Antibody Fv edits against a Gammaproteobacteria transcriptional regulator

Target, a transcriptional regulator from Gammaproteobacteria: MLQLIDEQDTQQAFAEYLKTKRKQAKLSREKLAVKSGVPAPTIKKFENTGQISLRQFLLLWLSLDNIS

Starting Fv, numbered sequentially along each chain: VH: EVQLVESGPALVKPTQTLTLTCSFSGFSLSSGILLISWIRQPPGKALEWLALILYAGGLSYITYSSSLKTRLTISKDTSKSQVVLTMTNMDPVDTATYYCARLTLSSDNYALLLDLWGRGTLVTVSS VL: QPVLTQPPSASGTPGQRVTISCSGSSSIIGRNDISWYQQVPGTAPKLLIYGDSNRPSGVPDRFSGSKSATSASLAISGLQSEDEADYYCAAWRDDDDYFTVFGGGTKLTVL

Predicted starting complex, target first:
Amino acid sequence: MLQLIDEQDTQQAFAEYLKTKRKQAKLSREKLAVKSGVPAPTIKKFENTGQISLRQFLLLWLSLDNIS
Amino acid sequence: EVQLVESGPALVKPTQTLTLTCSFSGFSLSSGILLISWIRQPPGKALEWLALILYAGGLSYITYSSSLKTRLTISKDTSKSQVVLTMTNMDPVDTATYYCARLTLSSDNYALLLDLWGRGTLVTVSS
Amino acid sequence: QPVLTQPPSASGTPGQRVTISCSGSSSIIGRNDISWYQQVPGTAPKLLIYGDSNRPSGVPDRFSGSKSATSASLAISGLQSEDEADYYCAAWRDDDDYFTVFGGGTKLTVL
């Protein structure tokens, strides 16, 4: 499988991955914000643009890990 | 026990390509995240950050120091628990000890930190 | 590239308190977590302080960290001969060309 080399494409792939995990867990952005400590506007910006700090990305990842 | 070990050539000639391997063992990828940074230190000089790889969920995000990005490539060898750094067009000023280190997020205040460092490998660039 | 400035050297006698500074812009120091690393000559760096002021397990409480908008400080109280080492501050930037910016290092001599 070809990996996307463009930094923006990679960030968008991570955003789509975590957005899918959030929807599978049936969490609104507001519910995820409470769980992760990442503000809901930041989650929306990340899901739409792929832009997020590494720290906040890790908080989102840890909150969605192990959610079926 | 958790360990990182750098390996690679001790001597490289100018213009050659350096390939370094960071082998990791004894730590769980709990939460499924791998974060490895490369740092170098010329003899008697300061630490210099080179690059970071994040590997999670089958996806990789890689970033390089802007001054060196045209010369650096990181890859992960999933079958060997290794991260590989390649640096092209080596020059005597690149003589340094090269470290890999694990980046993590602290559990108490969610701060980023390098909690585990390899012992380093000295690379000398000389004719 | 972004700069964190440390004095190149510091010194003290056993039992004294020594402070090592780390200066930078508010966009680097004020916005980011600061960590400190100790490097005994001939060895790899070791984490000393993270999150501006937190000590990992095994680091004595005579090491402390603090921060303002443009400066971070490492303080060592009760200075001991084994504290003779190089000390580096580092800042984490995760929206720029450098995720980690290291200071230039301070060589601490224990007289």
């Amino acid at each position: 499988m070809l990996q996307l080399i463009d930094e923006q494409d990679t960030q968008q792939a991570f955003a789509e991955y975590l957005k899918t995990k959030r929807k599978q867990a049936k969490l609104s952005r507001e519910k995820l914000a409470v769980k992760s400590g990442v503000p809901a506007p930041t989650i929306k910006k990340f899901e739409n643009t792929g832009q997020i700090s590494l720290r906040q990305f890790l908080l989102l990842w840890l909150s969605l890990d192990n959610i079926s | 026990e958790v360990q990182l070990v750098e390996s690679g050539p001790a001597l490289v000639k100018p213009t050659q390509t350096l390939t370094l391997t960071c082998s990791f063992s004894g730590f769980s990828l709990s939460s499924g995240i791998l974060l490895i940074s490369w740092i170098r230190q010329p003899p008697g000089k300061a630490l210099e950050w080179l690059a970071l790889i994040l590997y999670a969920g089958g996806l990789s995000y890689i970033t390089y120091s802007s001054s060196l990005k045209t010369r650096l490539t990181i890859s992960k060898d999933t079958s060997k628990s290794q991260v590989v750094l390649t640096m092209t067009n080596m020059d005597p000023v690149d003589t340094a000890t090269y470290y890999c280190a694990r980046l993590t997020l602290s559990s108490d205040n969610y701060a980023l930190l390098l909690d585990l460092w390899g012992r380093g490998t000295l690379v000398t660039v000389s004719s | 590239q972004p700069v964190l400035t440390q004095p190149p050297s510091a010194s003290g006698t056993p039992g004294q308190r020594v402070t090592i500074s780390c200066s930078g812009s508010s966009s680097i120091i004020g916005r980011n977590d600061i960590s400190w690393y100790q490097q005994v000559p001939g060895t790899a760096p070791k984490l000393l302080i993270y999150g501006d002021s937190n000590r990992p397990s095994g680091v004595p409480d005579r090491f402390s960290g603090s921060k303002s908008a443009t400066s971070a400080s490492l303080a060592i109280s009760g200075l001991q001969s084994e504290d003779e080492a190089d000390y580096y501050c580092a800042a984490w930037r995760d929206d720029d060309d450098y995720f980690t910016v290291f200071g230039g290092g301070t060589k601490l001599t224990v007289l």

All structures were computed, and every verdict on binding is a prediction from a modeled interface, not a measurement.

Variant 1. Heavy-chain Ala56Gln + Gly57Ile was predicted to destabilize the complex severely. Ala56 had rested against target Trp61, and Gly57 had grazed target Tyr17 and Trp61. Neither larger residue held a contact, suggesting little room in this part of CDR-H2. The starting Fv remained the template.

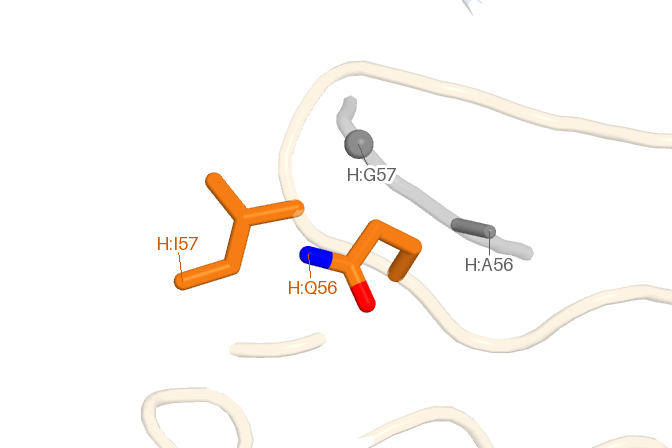
Heavy-chain Ala56Gln + Gly57Ile, with the old binder overlaid on the new pose; close-ups show old side chains gray, new ones orange and target residues blue, though none is near enough here. The close-ups each come from a single predicted structure, whose polar contacts are dashed; some don't hold up in repeat predictions, and the text doesn't count them.

Variant 2. Heavy-chain Leu54Ile + light-chain Asp96Tyr gave a better predicted binder and became the template. Where Asp96 had made no lasting contact, the tyrosine lay against target Gln51 and Ile52 and hydrogen-bonded to target Lys45. Ile54 sat more loosely on target Phe14 and Phe57 than leucine had. The added aromatic surface may have helped, but neither edit was tested alone.

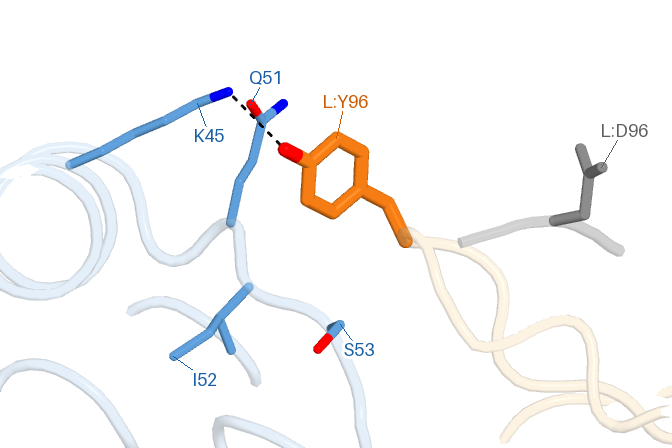
Light-chain Asp96Tyr with target Lys45, Gln51, Ile52 and Ser53, the old binder overlaid on the new pose.

Variant 3. Light-chain Trp92Leu + Tyr98Ile left predicted binding about level, and the template was kept. Position 92 lost target Leu54. Ile98 still touched that leucine but, lacking a hydroxyl, gave up the hydrogen bond to the target Ile52 backbone. Both aromatics appeared replaceable.

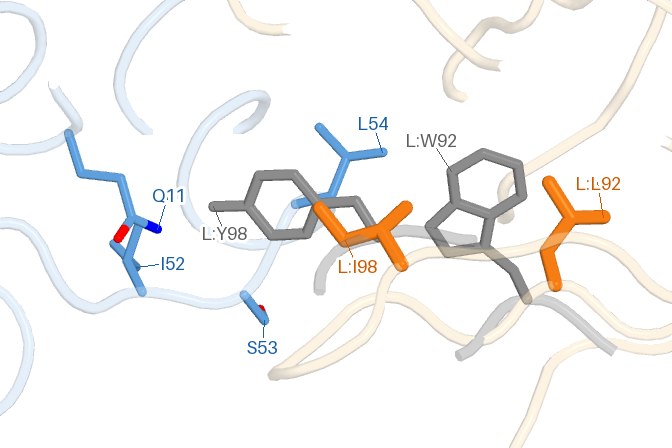
Light-chain Trp92Leu + Tyr98Ile with target Gln11, Ile52, Ser53 and Leu54.

Variant 4. Heavy-chain Leu105Phe + Ser107Arg was predicted to stabilize the complex, and both edits entered the template. Phe105 retained target Arg55, Leu58 and Leu59 and also reached Leu62. Unlike the short serine, Arg107 lay along target Leu59 and Leu62 and hydrogen-bonded to target Ser63 and the Lys35 backbone. Together they probably covered this leucine-rich helix more fully.

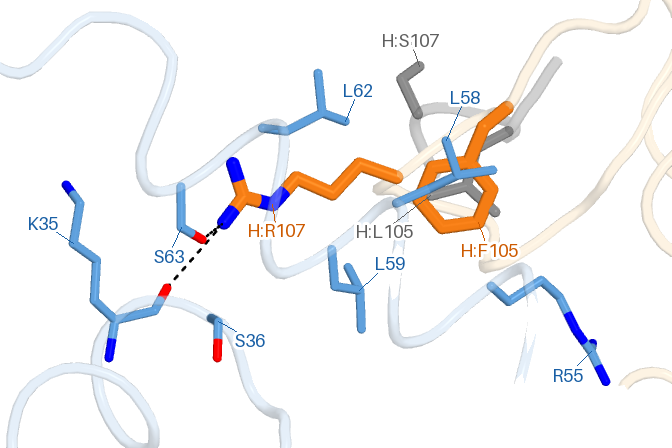
Heavy-chain Leu105Phe + Ser107Arg with target Lys35, Arg55, Leu58, Leu59, Leu62 and Ser63.

Variant 5. Heavy-chain Phe105Ile + light-chain Asp33Ile was a poorer predicted binder and was dropped. Ile105 fell short of target Leu62, and heavy-chain Arg107 lost target Leu59 and Ser63. Removing the Asp33 carboxylate also ended a salt bridge to target Arg55, so either edit could have been responsible.

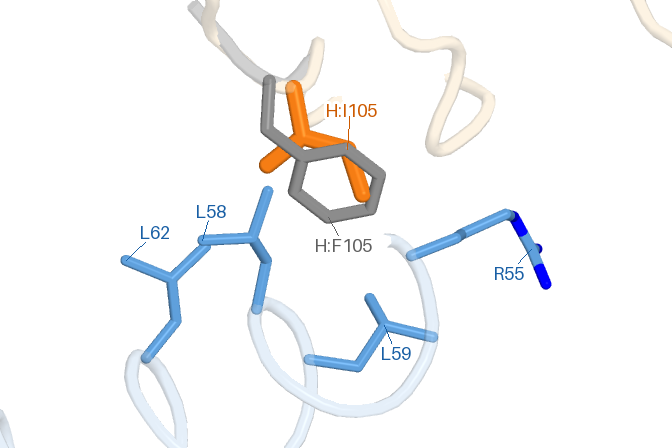
Heavy-chain Phe105Ile with target Arg55, Leu58, Leu59 and Leu62.

Variant 6. With heavy-chain Ser31Gly + Ile54Leu, predicted stability hardly moved, and the template stood. Position 31 bonded to target Trp61 through its backbone, which glycine could also do. Leucine at 54 restored packing against target Phe14 and Phe57 without evident benefit.

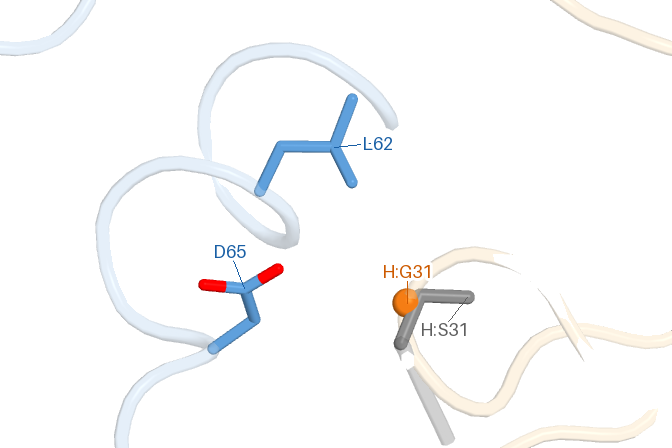
Heavy-chain Ser31Gly with target Leu62 and Asp65.

Variant 7. Heavy-chain Ile54Leu + Ser60Ala was a comparable predicted binder and was not adopted. The leucine again met target Phe14 and Phe57, while position 60 lost its backbone hydrogen bond to target Thr10. These changes were either minor or offset each other.

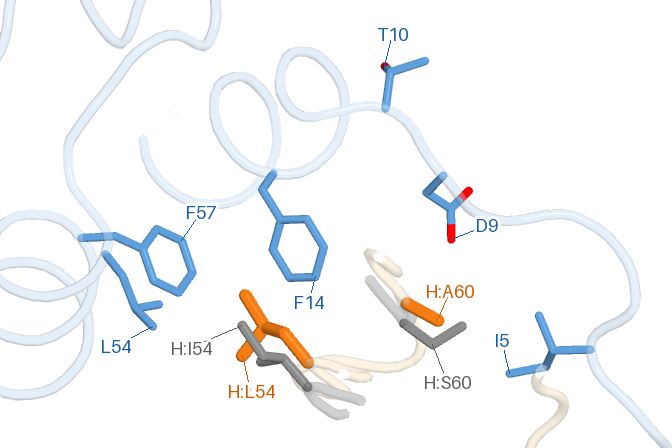
Heavy-chain Ile54Leu + Ser60Ala with target Thr10, Phe14, Leu54 and Phe57.

Variant 8. Heavy-chain Ser31Gly + light-chain Trp92Leu made little predicted difference, leaving the template in place. Gly31 preserved the backbone bond to target Trp61. Trp92 had no persistent contact in this template, and its replacement only brushed target Leu54, so little seemed to depend on either side chain.

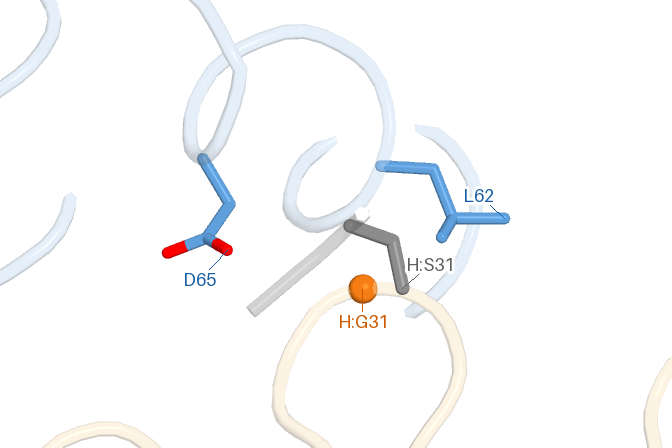
Heavy-chain Ser31Gly near target Leu62 and Asp65.

Variant 9. Heavy-chain Ser30Phe + light-chain Tyr96Ser was predicted to be about neutral and was set aside. Ser30 had skimmed target Asp65 and Asn66, whereas Phe30 settled against target Leu62. Ser96 surrendered the tyrosine's contacts with target Gln51, Ile52 and Ser53. One ring may have compensated for the other, or neither mattered much.

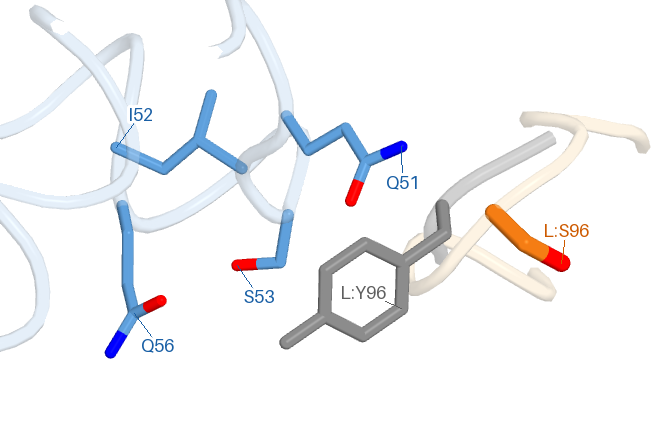
Light-chain Tyr96Ser with target Gln51, Ile52, Ser53 and Gln56.

Variant 10. Heavy-chain Ser30Glu + Ser60Thr roughly matched the template in predicted binding and did not replace it. Glu30 found no stable partner. The backbone bonding at position 60 moved from target Thr10 to Asp9, suggesting an adaptable edge of the interface.

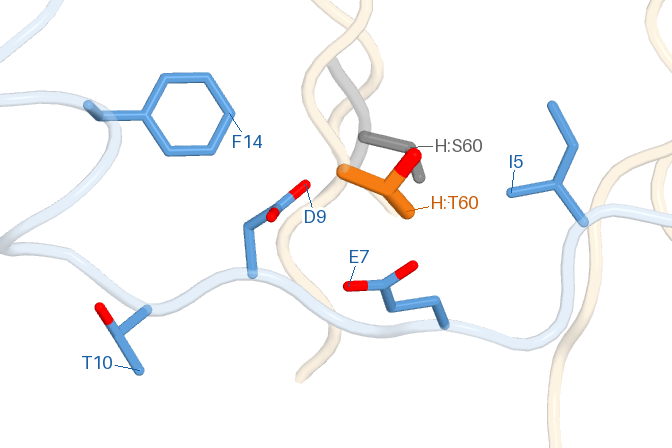
Heavy-chain Ser60Thr with target Ile5, Glu7, Asp9, Thr10 and Phe14.

Variant 11. Heavy-chain Ser60Leu + Phe105Ile was predicted to destabilize the complex and was discarded. Leu60 kept the bond to target Thr10 and added contact with target Ile5. Ile105 again missed target Leu62, while heavy-chain Arg107 let go of target Leu59 and Ser63. Since position 60 had tolerated other edits, losing the ring was the likelier cause.

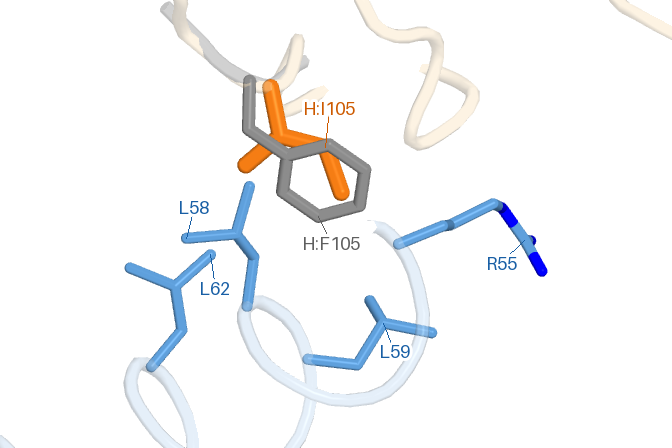
Heavy-chain Phe105Ile beside target Arg55, Leu58, Leu59 and Leu62.

Variant 12. Heavy-chain Arg107His + Leu112Phe produced a poorer predicted binder, so the template stayed. The shorter histidine still touched target Leu59 and Leu62 but lacked arginine's hydrogen bonds to target Lys35 and Ser63. Phe112 added target Leu58 to its contacts, and the pose shifted. Lost polar reach and crowding by the new ring were both plausible causes.

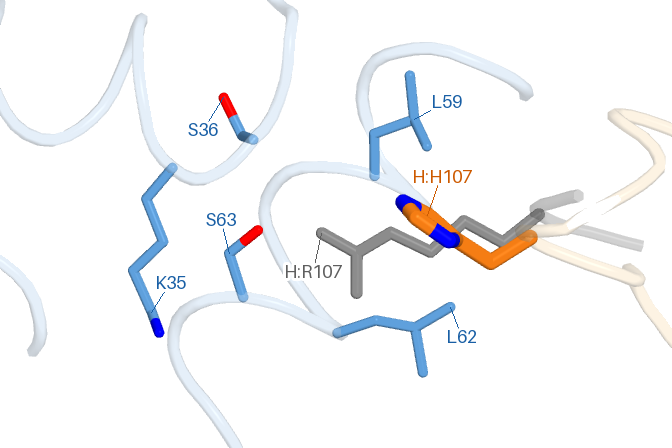
Heavy-chain Arg107His with target Lys35, Ser36, Leu59, Leu62 and Ser63.

Variant 13. For heavy-chain Leu59Val + light-chain Asp95Asn, the prediction was a less stable complex, and neither edit was kept. Val59 still met target Ala13 and Phe14. Neutral Asn95 lost the salt bridge to target Arg55 and the backbone hydrogen bond with target Leu54, suggesting that the charge helped anchor CDR-L3.

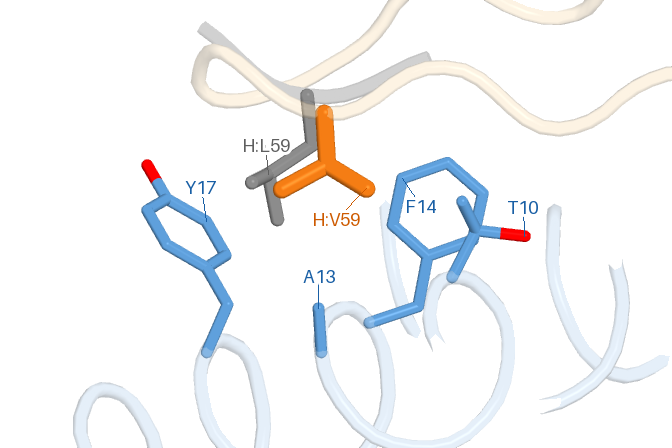
Heavy-chain Leu59Val with target Thr10, Ala13, Phe14 and Tyr17.

Variant 14. Heavy-chain Ala56Ile + Phe105Ile was a far poorer predicted binder and was rejected. Ile56 touched target Tyr17 as well as Phe14 and Trp61, and Ile105 retained target Leu62 this time. However, the pose moved, and hydrogen bonds from heavy-chain Ser31 to target Trp61 and heavy-chain Arg107 to target Ser63 disappeared. The loss exceeded those of the other Phe105Ile variants, suggesting that bulk at 56 displaced the binder.

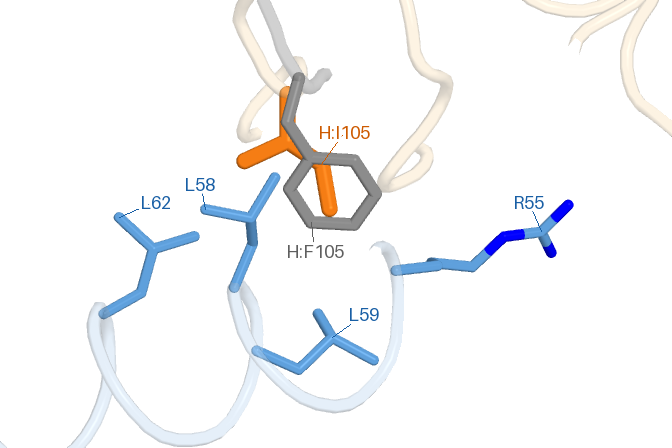
Heavy-chain Phe105Ile alongside target Arg55, Leu58, Leu59 and Leu62.

Variant 15. Heavy-chain Leu35Phe + light-chain Asp95Val was predicted to destabilize the complex and went no further. Phe35 engaged target Leu54 and Leu58, which leucine had only grazed. Val95 lost the salt bridge to target Arg55 and the backbone bond with target Leu54. As in variant 13, the missing aspartate was a likely cause.

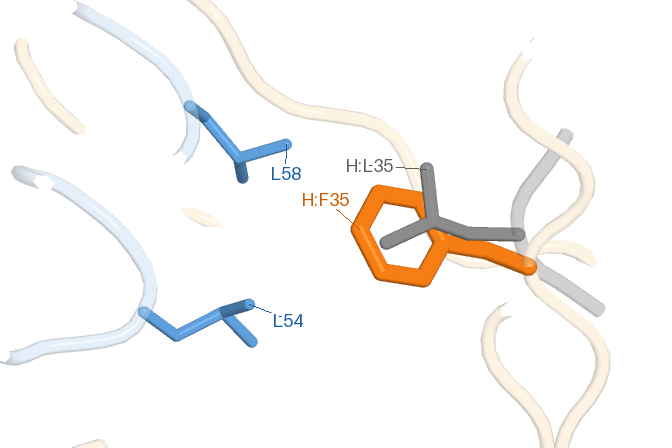
Heavy-chain Leu35Phe with target Leu54 and Leu58.

Variant 16. Heavy-chain Leu35Gln + Gly57Ser yielded a poorer predicted binder and was not retained. Gln35 met target Leu58, and Ser57 gained packing and a hydrogen bond with target Tyr17, while light-chain Tyr96 lost target Ile52 and Ser53. The contacts did not clearly explain the result. Placing an amide against leucine, or losing glycine's backbone freedom, may have carried a cost.

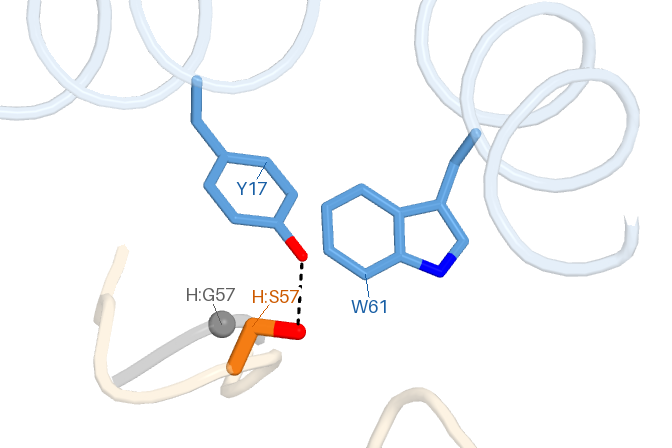
Heavy-chain Gly57Ser with target Tyr17 and Trp61.

Variant 17. Heavy-chain Ser60Gln + light-chain Tyr96Ser left predicted binding essentially unchanged, and the template held. Gln60 exchanged the bond to target Thr10 for bonds to target Glu7 and Asp9. Ser96 again gave up the target loop from Gln51 to Ser53, suggesting that the tyrosine's packing was not essential.

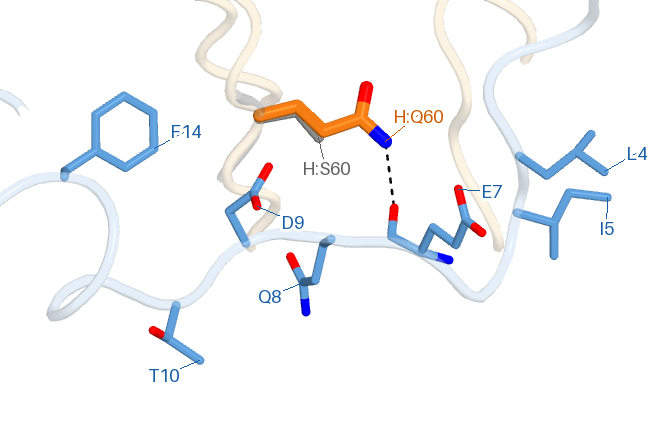
Heavy-chain Ser60Gln with target Ile5, Glu7, Asp9, Thr10 and Phe14.

The best design overall was variant 4, a better predicted binder than the start, with a moderately confident modeled interface. It carried heavy-chain Leu54Ile + Leu105Phe + Ser107Arg and light-chain Asp96Tyr: VH: EVQLVESGPALVKPTQTLTLTCSFSGFSLSSGILLISWIRQPPGKALEWLALIIYAGGLSYITYSSSLKTRLTISKDTSKSQVVLTMTNMDPVDTATYYCARLTFSRDNYALLLDLWGRGTLVTVSS VL: QPVLTQPPSASGTPGQRVTISCSGSSSIIGRNDISWYQQVPGTAPKLLIYGDSNRPSGVPDRFSGSKSATSASLAISGLQSEDEADYYCAAWRDDYDYFTVFGGGTKLTVL

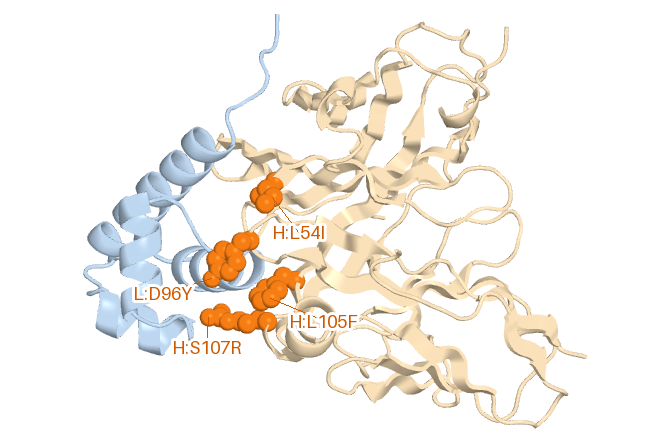
The whole final complex, with the target pale blue, the binder pale orange and side chains that differ from the start as orange spheres.

Against this target, the predictions favor covering the helical face formed by its Leu54, Leu58, Leu59 and Leu62. That means an aromatic ring at heavy-chain 105 and a long hydrogen-bond donor such as arginine at 107, supported by heavy-chain Tyr110 and Leu112. They also favor carboxylates facing target Arg55, at light-chain 95 and possibly 33. Heavy-chain Leu59 and Tyr61 cover the area around target Phe14, while small residues at heavy-chain 56 and 57 appear to suit the space beside target Tyr17 and Trp61.

Heavy-chain 30, 31 and 60 and light-chain 92 and 98 look tolerant. Heavy-chain 54 accepted leucine or isoleucine, and light-chain 96 tyrosine or serine. The predictions argue against bulk at heavy-chain 56 and 57, isoleucine at heavy-chain 105 and loss of the charge at light-chain 95, even in variants that gain contacts. Because every variant paired two edits, these single-position preferences remain inferences.